Client: How does a binder grip a site where greasy side chains lie among charged ones and exposed backbone? My target is a bacterial macro domain-containing protein, and I have a 91-residue minibinder for it.

Target sequence: MGIYIELNNFEVPKNLLFLKAEVKYGAPNYKKMIDELKKHHEMTNEKIAYLLPMAGASGVADWARGVTPKYEVGEAFIELWKALTDKTNQDIPRVKYWRV

Starting binder: PSLEEEIRRALDEAADEMEASIRRIKSKDDRDRAFLVLSMIRSSRSLRRRVHLGQLYVVSYGKLDPEFARRLREKLAVLEAMVDEWEAQQQ

Predicted starting complex, target first:
């Protein structure tokens, strides 16, 4: 499937783009989402962890540092974030990259 | 009934079914956490937020009552589409 490349000052050659047929926006930026919940929605790592099936507060702290949660916990977190922020899937901040 | 009233009624019914499901959970800790989510659903004025909290419930606690989780997931998919339509009408 290729190597994920973060597009911070990197350009993908045009001929590779048409071969892949897509530009992908990456995984949810859990750090930004957690920061938003803590700063604007009165959350703490402990409160977030209490509402999620597997996370302790240390797990939430890991996500805030860039560790990707497991799929199910990440899915639950996204639903919590949408509920608290009243935002939708289109509003999810993402890490941008090209799939090669 | 209006689309909003239809959505609200279905969400209220789902919340009542959710409460019945929660009361059958054996673990007190699981029950307490599930009740918190239910409380957030019932106190929310936003139809969109109630749908998302319901989806959170399915992911977080669905394994504790798989039959209810299956029904709730199906109902929420329909309700999410109805909320999308209702919100489009508000623009």
């Amino acid at each position: 499937m290729g190597i994920y490349i973060e597009l911070n000052n990197f350009e993908v050659p045009k001929n590779l783009l048409f071969l892949k047929a897509e530009v992908k926006y990456g995984a949810p930026n859990y750090k930004k989402m957690i920061d938003e919940l803590k700063k604007h929605h009165e959350m703490t790592n402990e409160k977030i962890a209490y509402l999620l099936p597997m996370a302790g507060a240390s797990g939430v702290a890991d996500w805030a540092r860039g560790v990707t949660p497991k799929y199910e916990v990440g899915e639950a977190f996204i639903e919590l974030w949408k509920a608290l922020t009243d935002k939708t899937n289109q509003d999810i901040p993402r890490v941008k990259y090209w799939r090669v | 009934p209006s689309l909003e009233e239809e959505i609200r009624r279905a969400l209220d019914e789902a919340a009542d079914e959710m409460e019945a499901s929660i009361r059958r959970i054996k673990s007190k800790d699981d029950r307490d956490r599930a009740f918190l989510v239910l409380s957030m659903i019932r106190s929310s004025r936003s139809l969109r937020r109630r749908v998302h909290l319901g989806q959170l419930y399915v992911v977080s606690y669905g394994k504790l009552d798989p039959e209810f989780a299956r029904r709730l997931r199906e109902k929420l998919a329909v309700l999410e589409a109805m909320v999308d339509e209702w919100e489009a009408q508000q623009q």

Consultant: It has to cover the nonpolar surface while leaving the polar groups with partners or water. On the target, Tyr50, Leu51, Pro53, Ala76, Leu80 and Ala83 supply that surface, alongside the charged Glu75, Glu79, Lys82 and Asp86. The binder meets them with its second and third helices. Nothing here is measured: all structures and effects on binding are computed predictions.

Client: With the starting binder as the current lead, what does lysine in place of Arg33 do?

Consultant: It is predicted to be neutral, so arginine stays. From the second helix, Arg33 lies against the target's Tyr50 and hydrogen-bonds to its backbone. Lysine keeps the packing without the bond, while the binder's Arg49 gains a bond to the backbone of target Leu84. The bond to Tyr50 seems dispensable in this mutant.

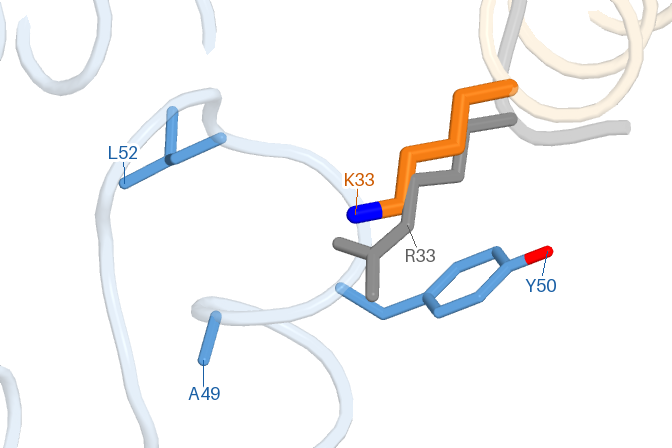
Lysine in place of Arg33, with the old side chain gray, the new one orange, and target residues Ala49, Tyr50 and Leu52 blue. Each close-up shows one of several predicted models, with close polar atoms joined by dashes; the text follows the consensus of the predictions, so the two can differ.

Client: And methionine in place of Arg33?

Consultant: Predicted binding is weaker. This mutant has no reliable modelled placement, so the fate of the contact with target Tyr50 is unclear. Methionine is long and flexible like lysine but uncharged, which hints that charge matters here.

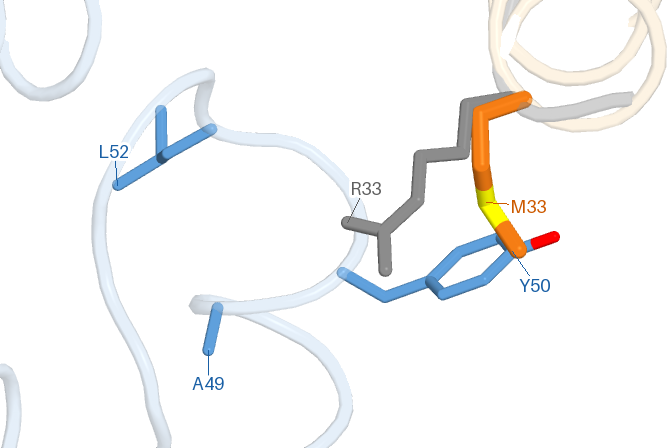
Methionine in place of Arg33, overlaid on the current lead's pose near target Ala49, Tyr50 and Leu52.

Client: What about proline in place of Arg49?

Consultant: That is predicted to be strongly deleterious. Arg49, in the third helix, forms a salt bridge with target Asp86, rests on Ala83 and hydrogen-bonds to that alanine's backbone. The mutant's binding geometry is uncertain, but proline has neither a charge nor a hydrogen-bond donor, and it may also distort the helix.

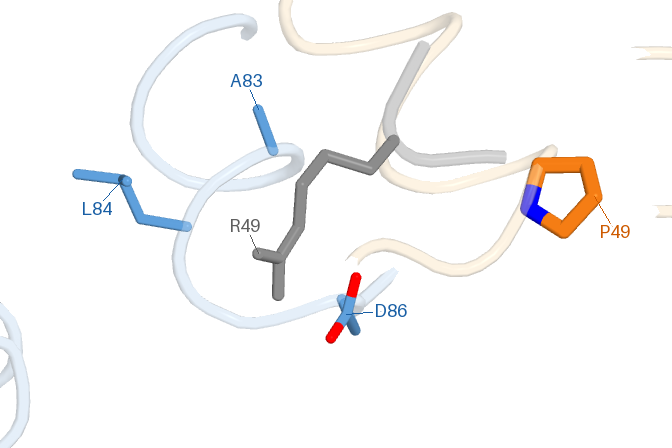
Proline in place of Arg49, overlaid on the current lead's pose near target Ala83, Leu84 and Asp86.

Client: How does phenylalanine in place of Arg33 fare?

Consultant: It is a poorer predicted binder. A ring might in principle stack on target Tyr50, where arginine rests, but no trustworthy arrangement emerges to support that. Taken with lysine and methionine, it suggests that a positive, polar tip suits this position better than hydrophobic bulk.

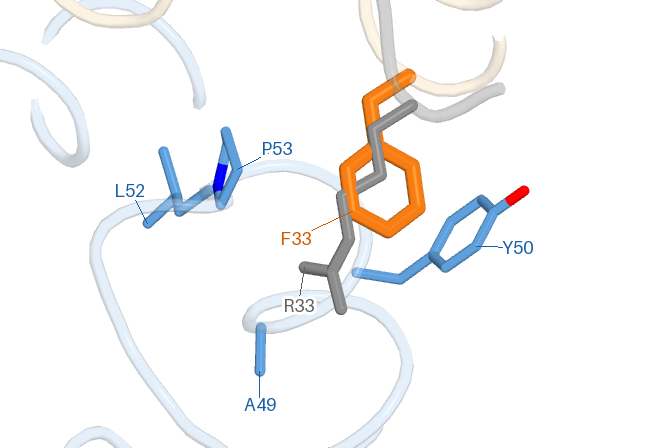
Phenylalanine in place of Arg33, with target Ala49, Tyr50, Leu52 and Pro53.

Client: And tryptophan in place of His52?

Consultant: The substitution is predicted to be deleterious. His52 sits on the third helix against the target's Lys82 and Ala83. The larger ring may fit this polar edge badly, though the mutant's contacts are too uncertain to say.

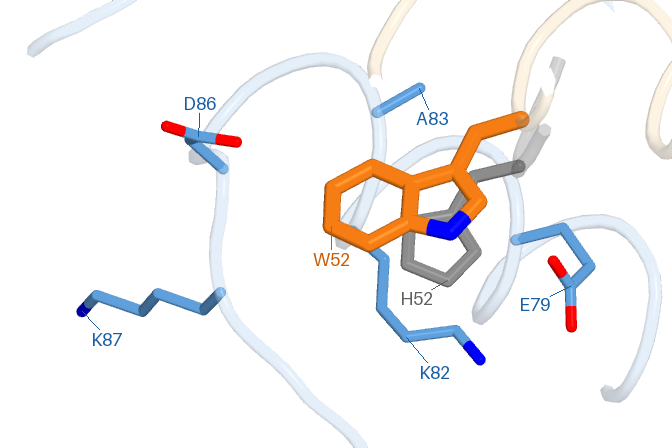
Tryptophan in place of His52, with target residues including Lys82, Ala83 and Asp86.

Client: What happens with alanine in place of Ser60?

Consultant: Predicted binding is stronger, and this mutant becomes the current lead. Serine, on the third helix, packs against target Pro53, whereas alanine only grazes Leu51, Pro53 and Met54. Next door, the binder's Tyr61 gains a hydrogen bond to the backbone of target Leu51. Alanine favors helices and removes a hydroxyl from nonpolar surroundings, either of which could help this segment settle.

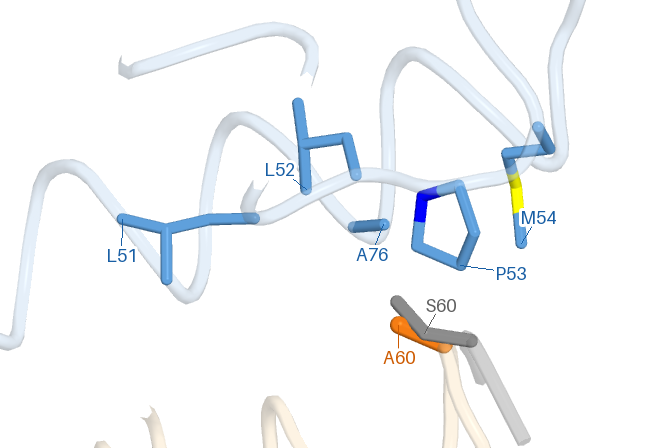
Alanine in place of Ser60, with target residues including Leu51, Pro53 and Met54.

Client: How about leucine in place of Met40?

Consultant: This mutant is a poorer predicted binder. Met40 reaches from the second helix to lie against target Leu51, which leucine hardly contacts. Both are hydrophobic, so the likely difference is the reach of methionine's unbranched chain.

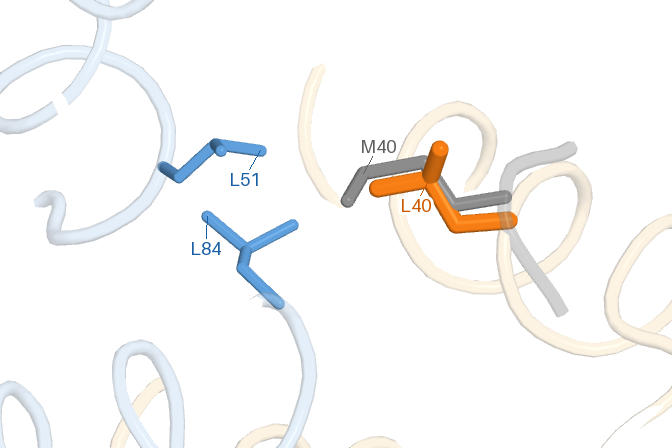
Leucine in place of Met40, with target Leu51 and Leu84.

Client: What does isoleucine in place of Ala60 give?

Consultant: Weaker predicted binding. Isoleucine makes fuller contact than alanine, pressing on target Leu52, Pro53 and Met54, and the binder's His52 gains a bond to the backbone of target Lys82. However, the binder's Tyr61 loses its bond to target Leu51 and its packing on Pro53, and the binder's Gln55 leaves target Glu79. The added bulk plausibly displaces its neighbors, costing more than it contributes.

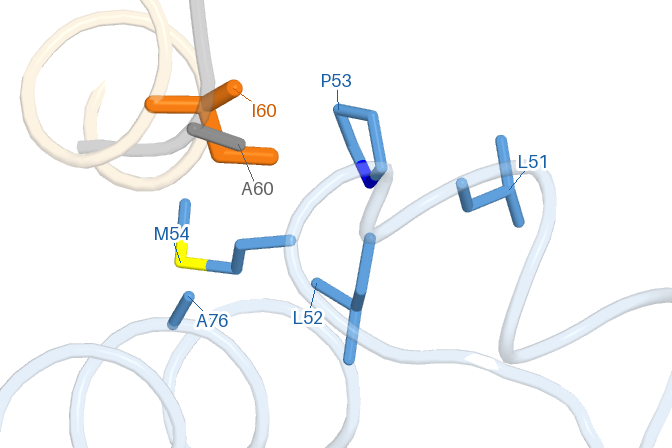
Isoleucine in place of Ala60, with target residues including Leu52, Pro53 and Met54.

Client: And glycine in place of Ala60?

Consultant: It is predicted to be deleterious, so alanine stays. Glycine also makes only glancing contacts, keeping target Pro53 and Met54 and trading Leu51 for Ala76. That explains little. Its flexibility may loosen the helix, leaving alanine as the best balance of small size and helical preference.

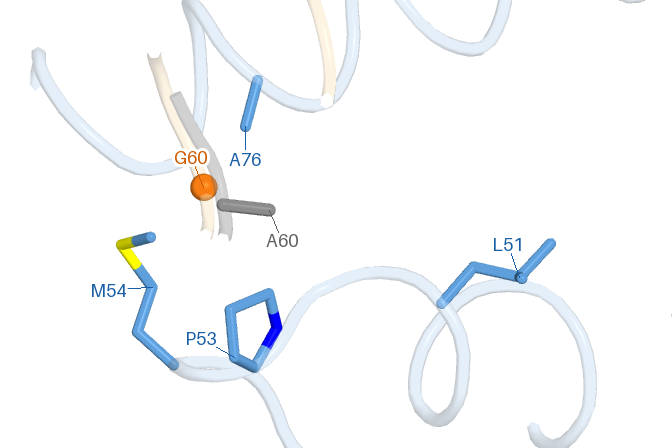
Glycine in place of Ala60, with target Leu51, Pro53, Met54 and Ala76.

Client: What about arginine in place of His52?

Consultant: That is a better predicted binder, and the current lead now carries Arg52 with Ala60. Where histidine simply rests on target Lys82 and Ala83, arginine hydrogen-bonds to the backbone of Lys82, Asp86 and Lys87 and lies against Ala83 and Asp86. Its long, donor-rich side chain appears well suited to the carbonyls exposed where the target's helix gives way to a loop. Contact with target Glu79 also passes from the binder's Gln55 to Val59.

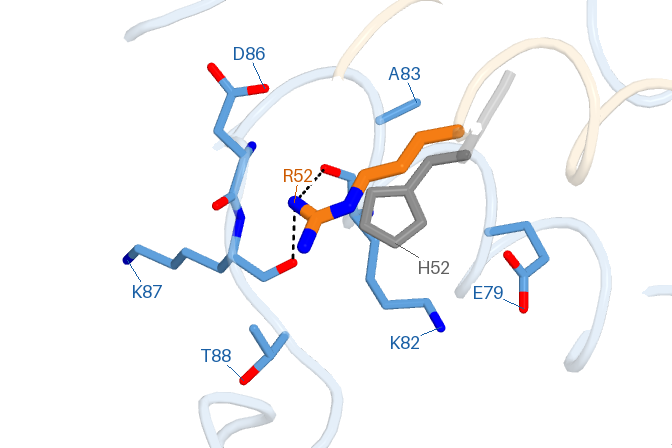
Arginine in place of His52, with target residues including Lys82, Ala83, Asp86 and Lys87.

Client: And glutamate in place of Arg52?

Consultant: Predicted binding is much weaker. Glutamate still touches target Ala83, but it cannot donate arginine's hydrogen bonds to the backbone, and it brings a negative charge close to target Asp86. Lost bonds and repulsion probably act together.

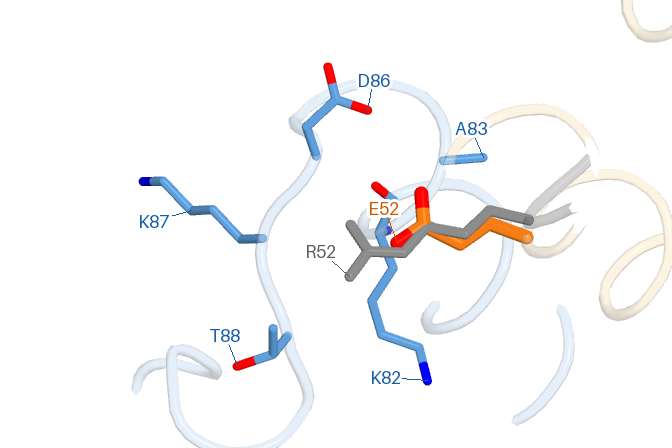
Glutamate in place of Arg52, with target residues including Ala83, Asp86 and Lys87.

Client: How does tyrosine in place of Val59 do?

Consultant: It is predicted to be beneficial and joins the current lead. From the third helix, valine contacts target Glu75, Ala76 and Glu79, and tyrosine keeps these while extending to Tyr71. Covering more of that helix is the likely advantage, although contacts shift elsewhere too. The binder's Arg49 gains packing on target Ala83 and loses a backbone bond to Leu84, while the binder's Arg52 gives up target Asp86 and lies against the similarly charged Lys82.

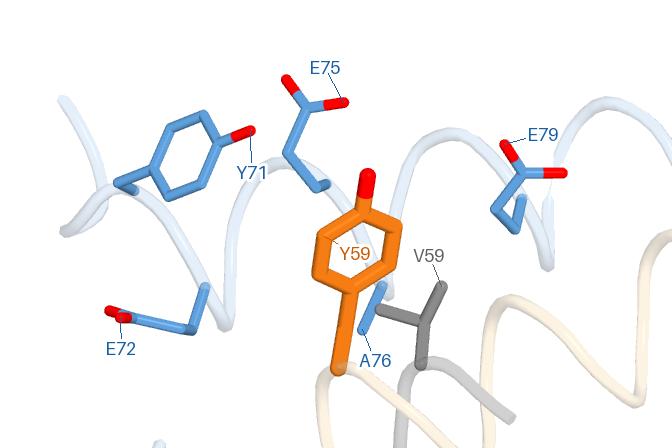
Tyrosine in place of Val59, with target residues including Tyr71, Glu75, Ala76 and Glu79.

Client: What is the effect of phenylalanine in place of Leu56?

Consultant: The mutant is a poorer predicted binder. Leu56, on the third helix, nestles among target Leu52, Ala76 and Leu80. Phenylalanine adds Leu51 and Glu79, and the binder's Arg49 and Arg52 regain backbone bonds. Yet Arg49 loses its packing on target Ala83, as does the binder's Gln55 on target Glu79. The contacts give no clear explanation, but the rigid ring may fit less comfortably than leucine.

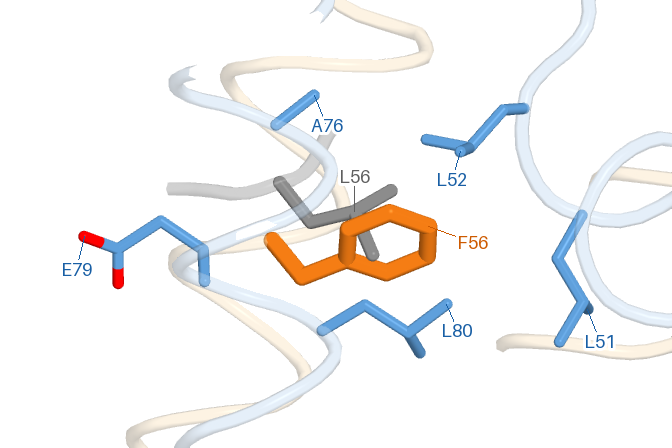
Phenylalanine in place of Leu56, with target Leu51, Leu52, Ala76, Glu79 and Leu80.

Client: And methionine in place of Leu36?

Consultant: Predicted binding is about the same, and the current lead keeps leucine. Either side chain reaches from the second helix to target Tyr50 and Leu51, so this position seems to tolerate some variation in hydrophobic shape.

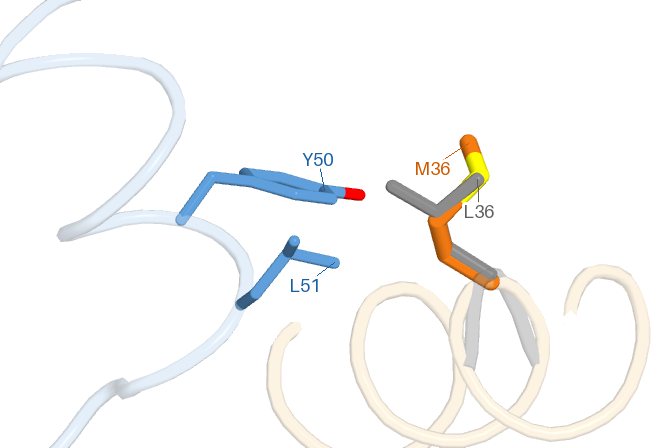
Methionine in place of Leu36, with target Tyr50 and Leu51.

Client: What about tryptophan in place of Arg49?

Consultant: It is a far poorer predicted binder. The mutant cannot be placed with confidence, but tryptophan cannot reproduce the salt bridge to target Asp86. Since two residues as different as proline and tryptophan both cost so much, losing arginine's polar interactions is a plausible shared cause.

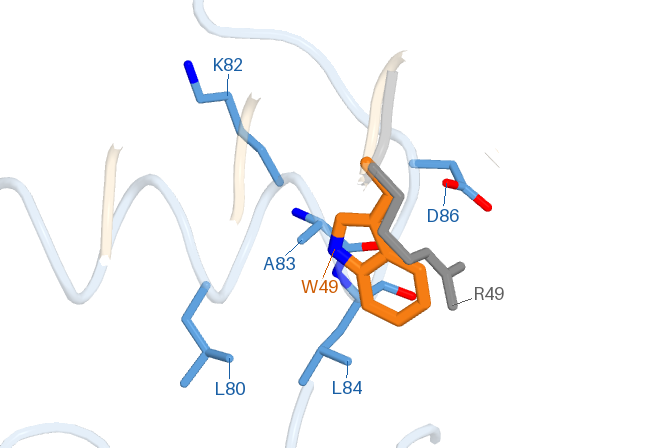
Tryptophan in place of Arg49, overlaid on the current lead's pose near target residues including Ala83, Leu84 and Asp86.

Client: And arginine in place of Tyr59?

Consultant: The substitution is predicted to be deleterious, so tyrosine stays. Arginine forms salt bridges with target Glu75 and Glu79, and the binder's Lys63 gains one with target Glu72. However, the ring's packing on target Tyr71 and Glu79 disappears, and the binder's Arg49 and Gln55 lose packing too. Exposed salt bridges compete with water and may not repay the lost surface coverage.

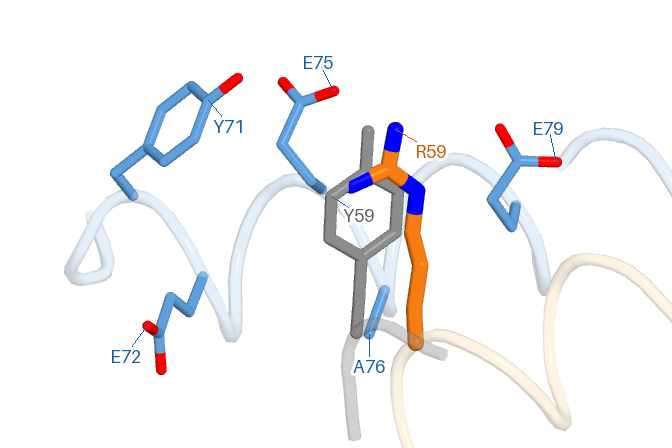
Arginine in place of Tyr59, with target residues including Tyr71, Glu72, Glu75 and Glu79.

Client: Which design comes out best overall?

Consultant: The one with arginine in place of His52, tyrosine in place of Val59 and alanine in place of Ser60. Its predicted binding is much stronger than the starting binder's, and its interface is modelled with confidence.

Final binder: PSLEEEIRRALDEAADEMEASIRRIKSKDDRDRAFLVLSMIRSSRSLRRRVRLGQLYVYAYGKLDPEFARRLREKLAVLEAMVDEWEAQQQ

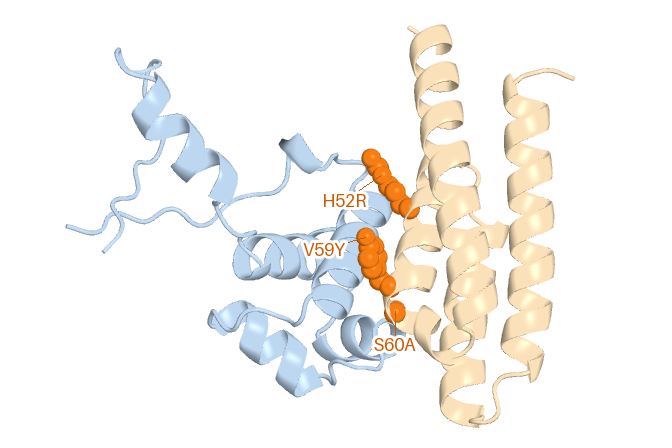
The final complex, with the target pale blue, the binder pale orange, and the substituted Arg52, Tyr59 and Ala60 side chains as orange spheres.

Client: So what does this target want from a binder?

Consultant: The predictions favor arginines at binder positions 49 and 52, one pairing with target Asp86 and both bonding to the backbone nearby. Across the nonpolar surface, they favor a binder with leucine at 56, methionine at 40, and either at 36. Position 33 does best with arginine or lysine against target Tyr50, and position 59 with tyrosine reaching target Tyr71. Alanine suits position 60, apparently letting the binder's Tyr61 bond to the backbone of target Leu51.

They weigh most heavily against proline or tryptophan at binder position 49 and glutamate at 52. They also disfavor hydrophobic replacements at 33, shorter reach at 40, large rings at 52 or 56, arginine at 59, and either bulk or glycine at 60. Extra contacts alone do not ensure stronger predicted binding, so judge each side chain by its fit and by what its neighbors keep.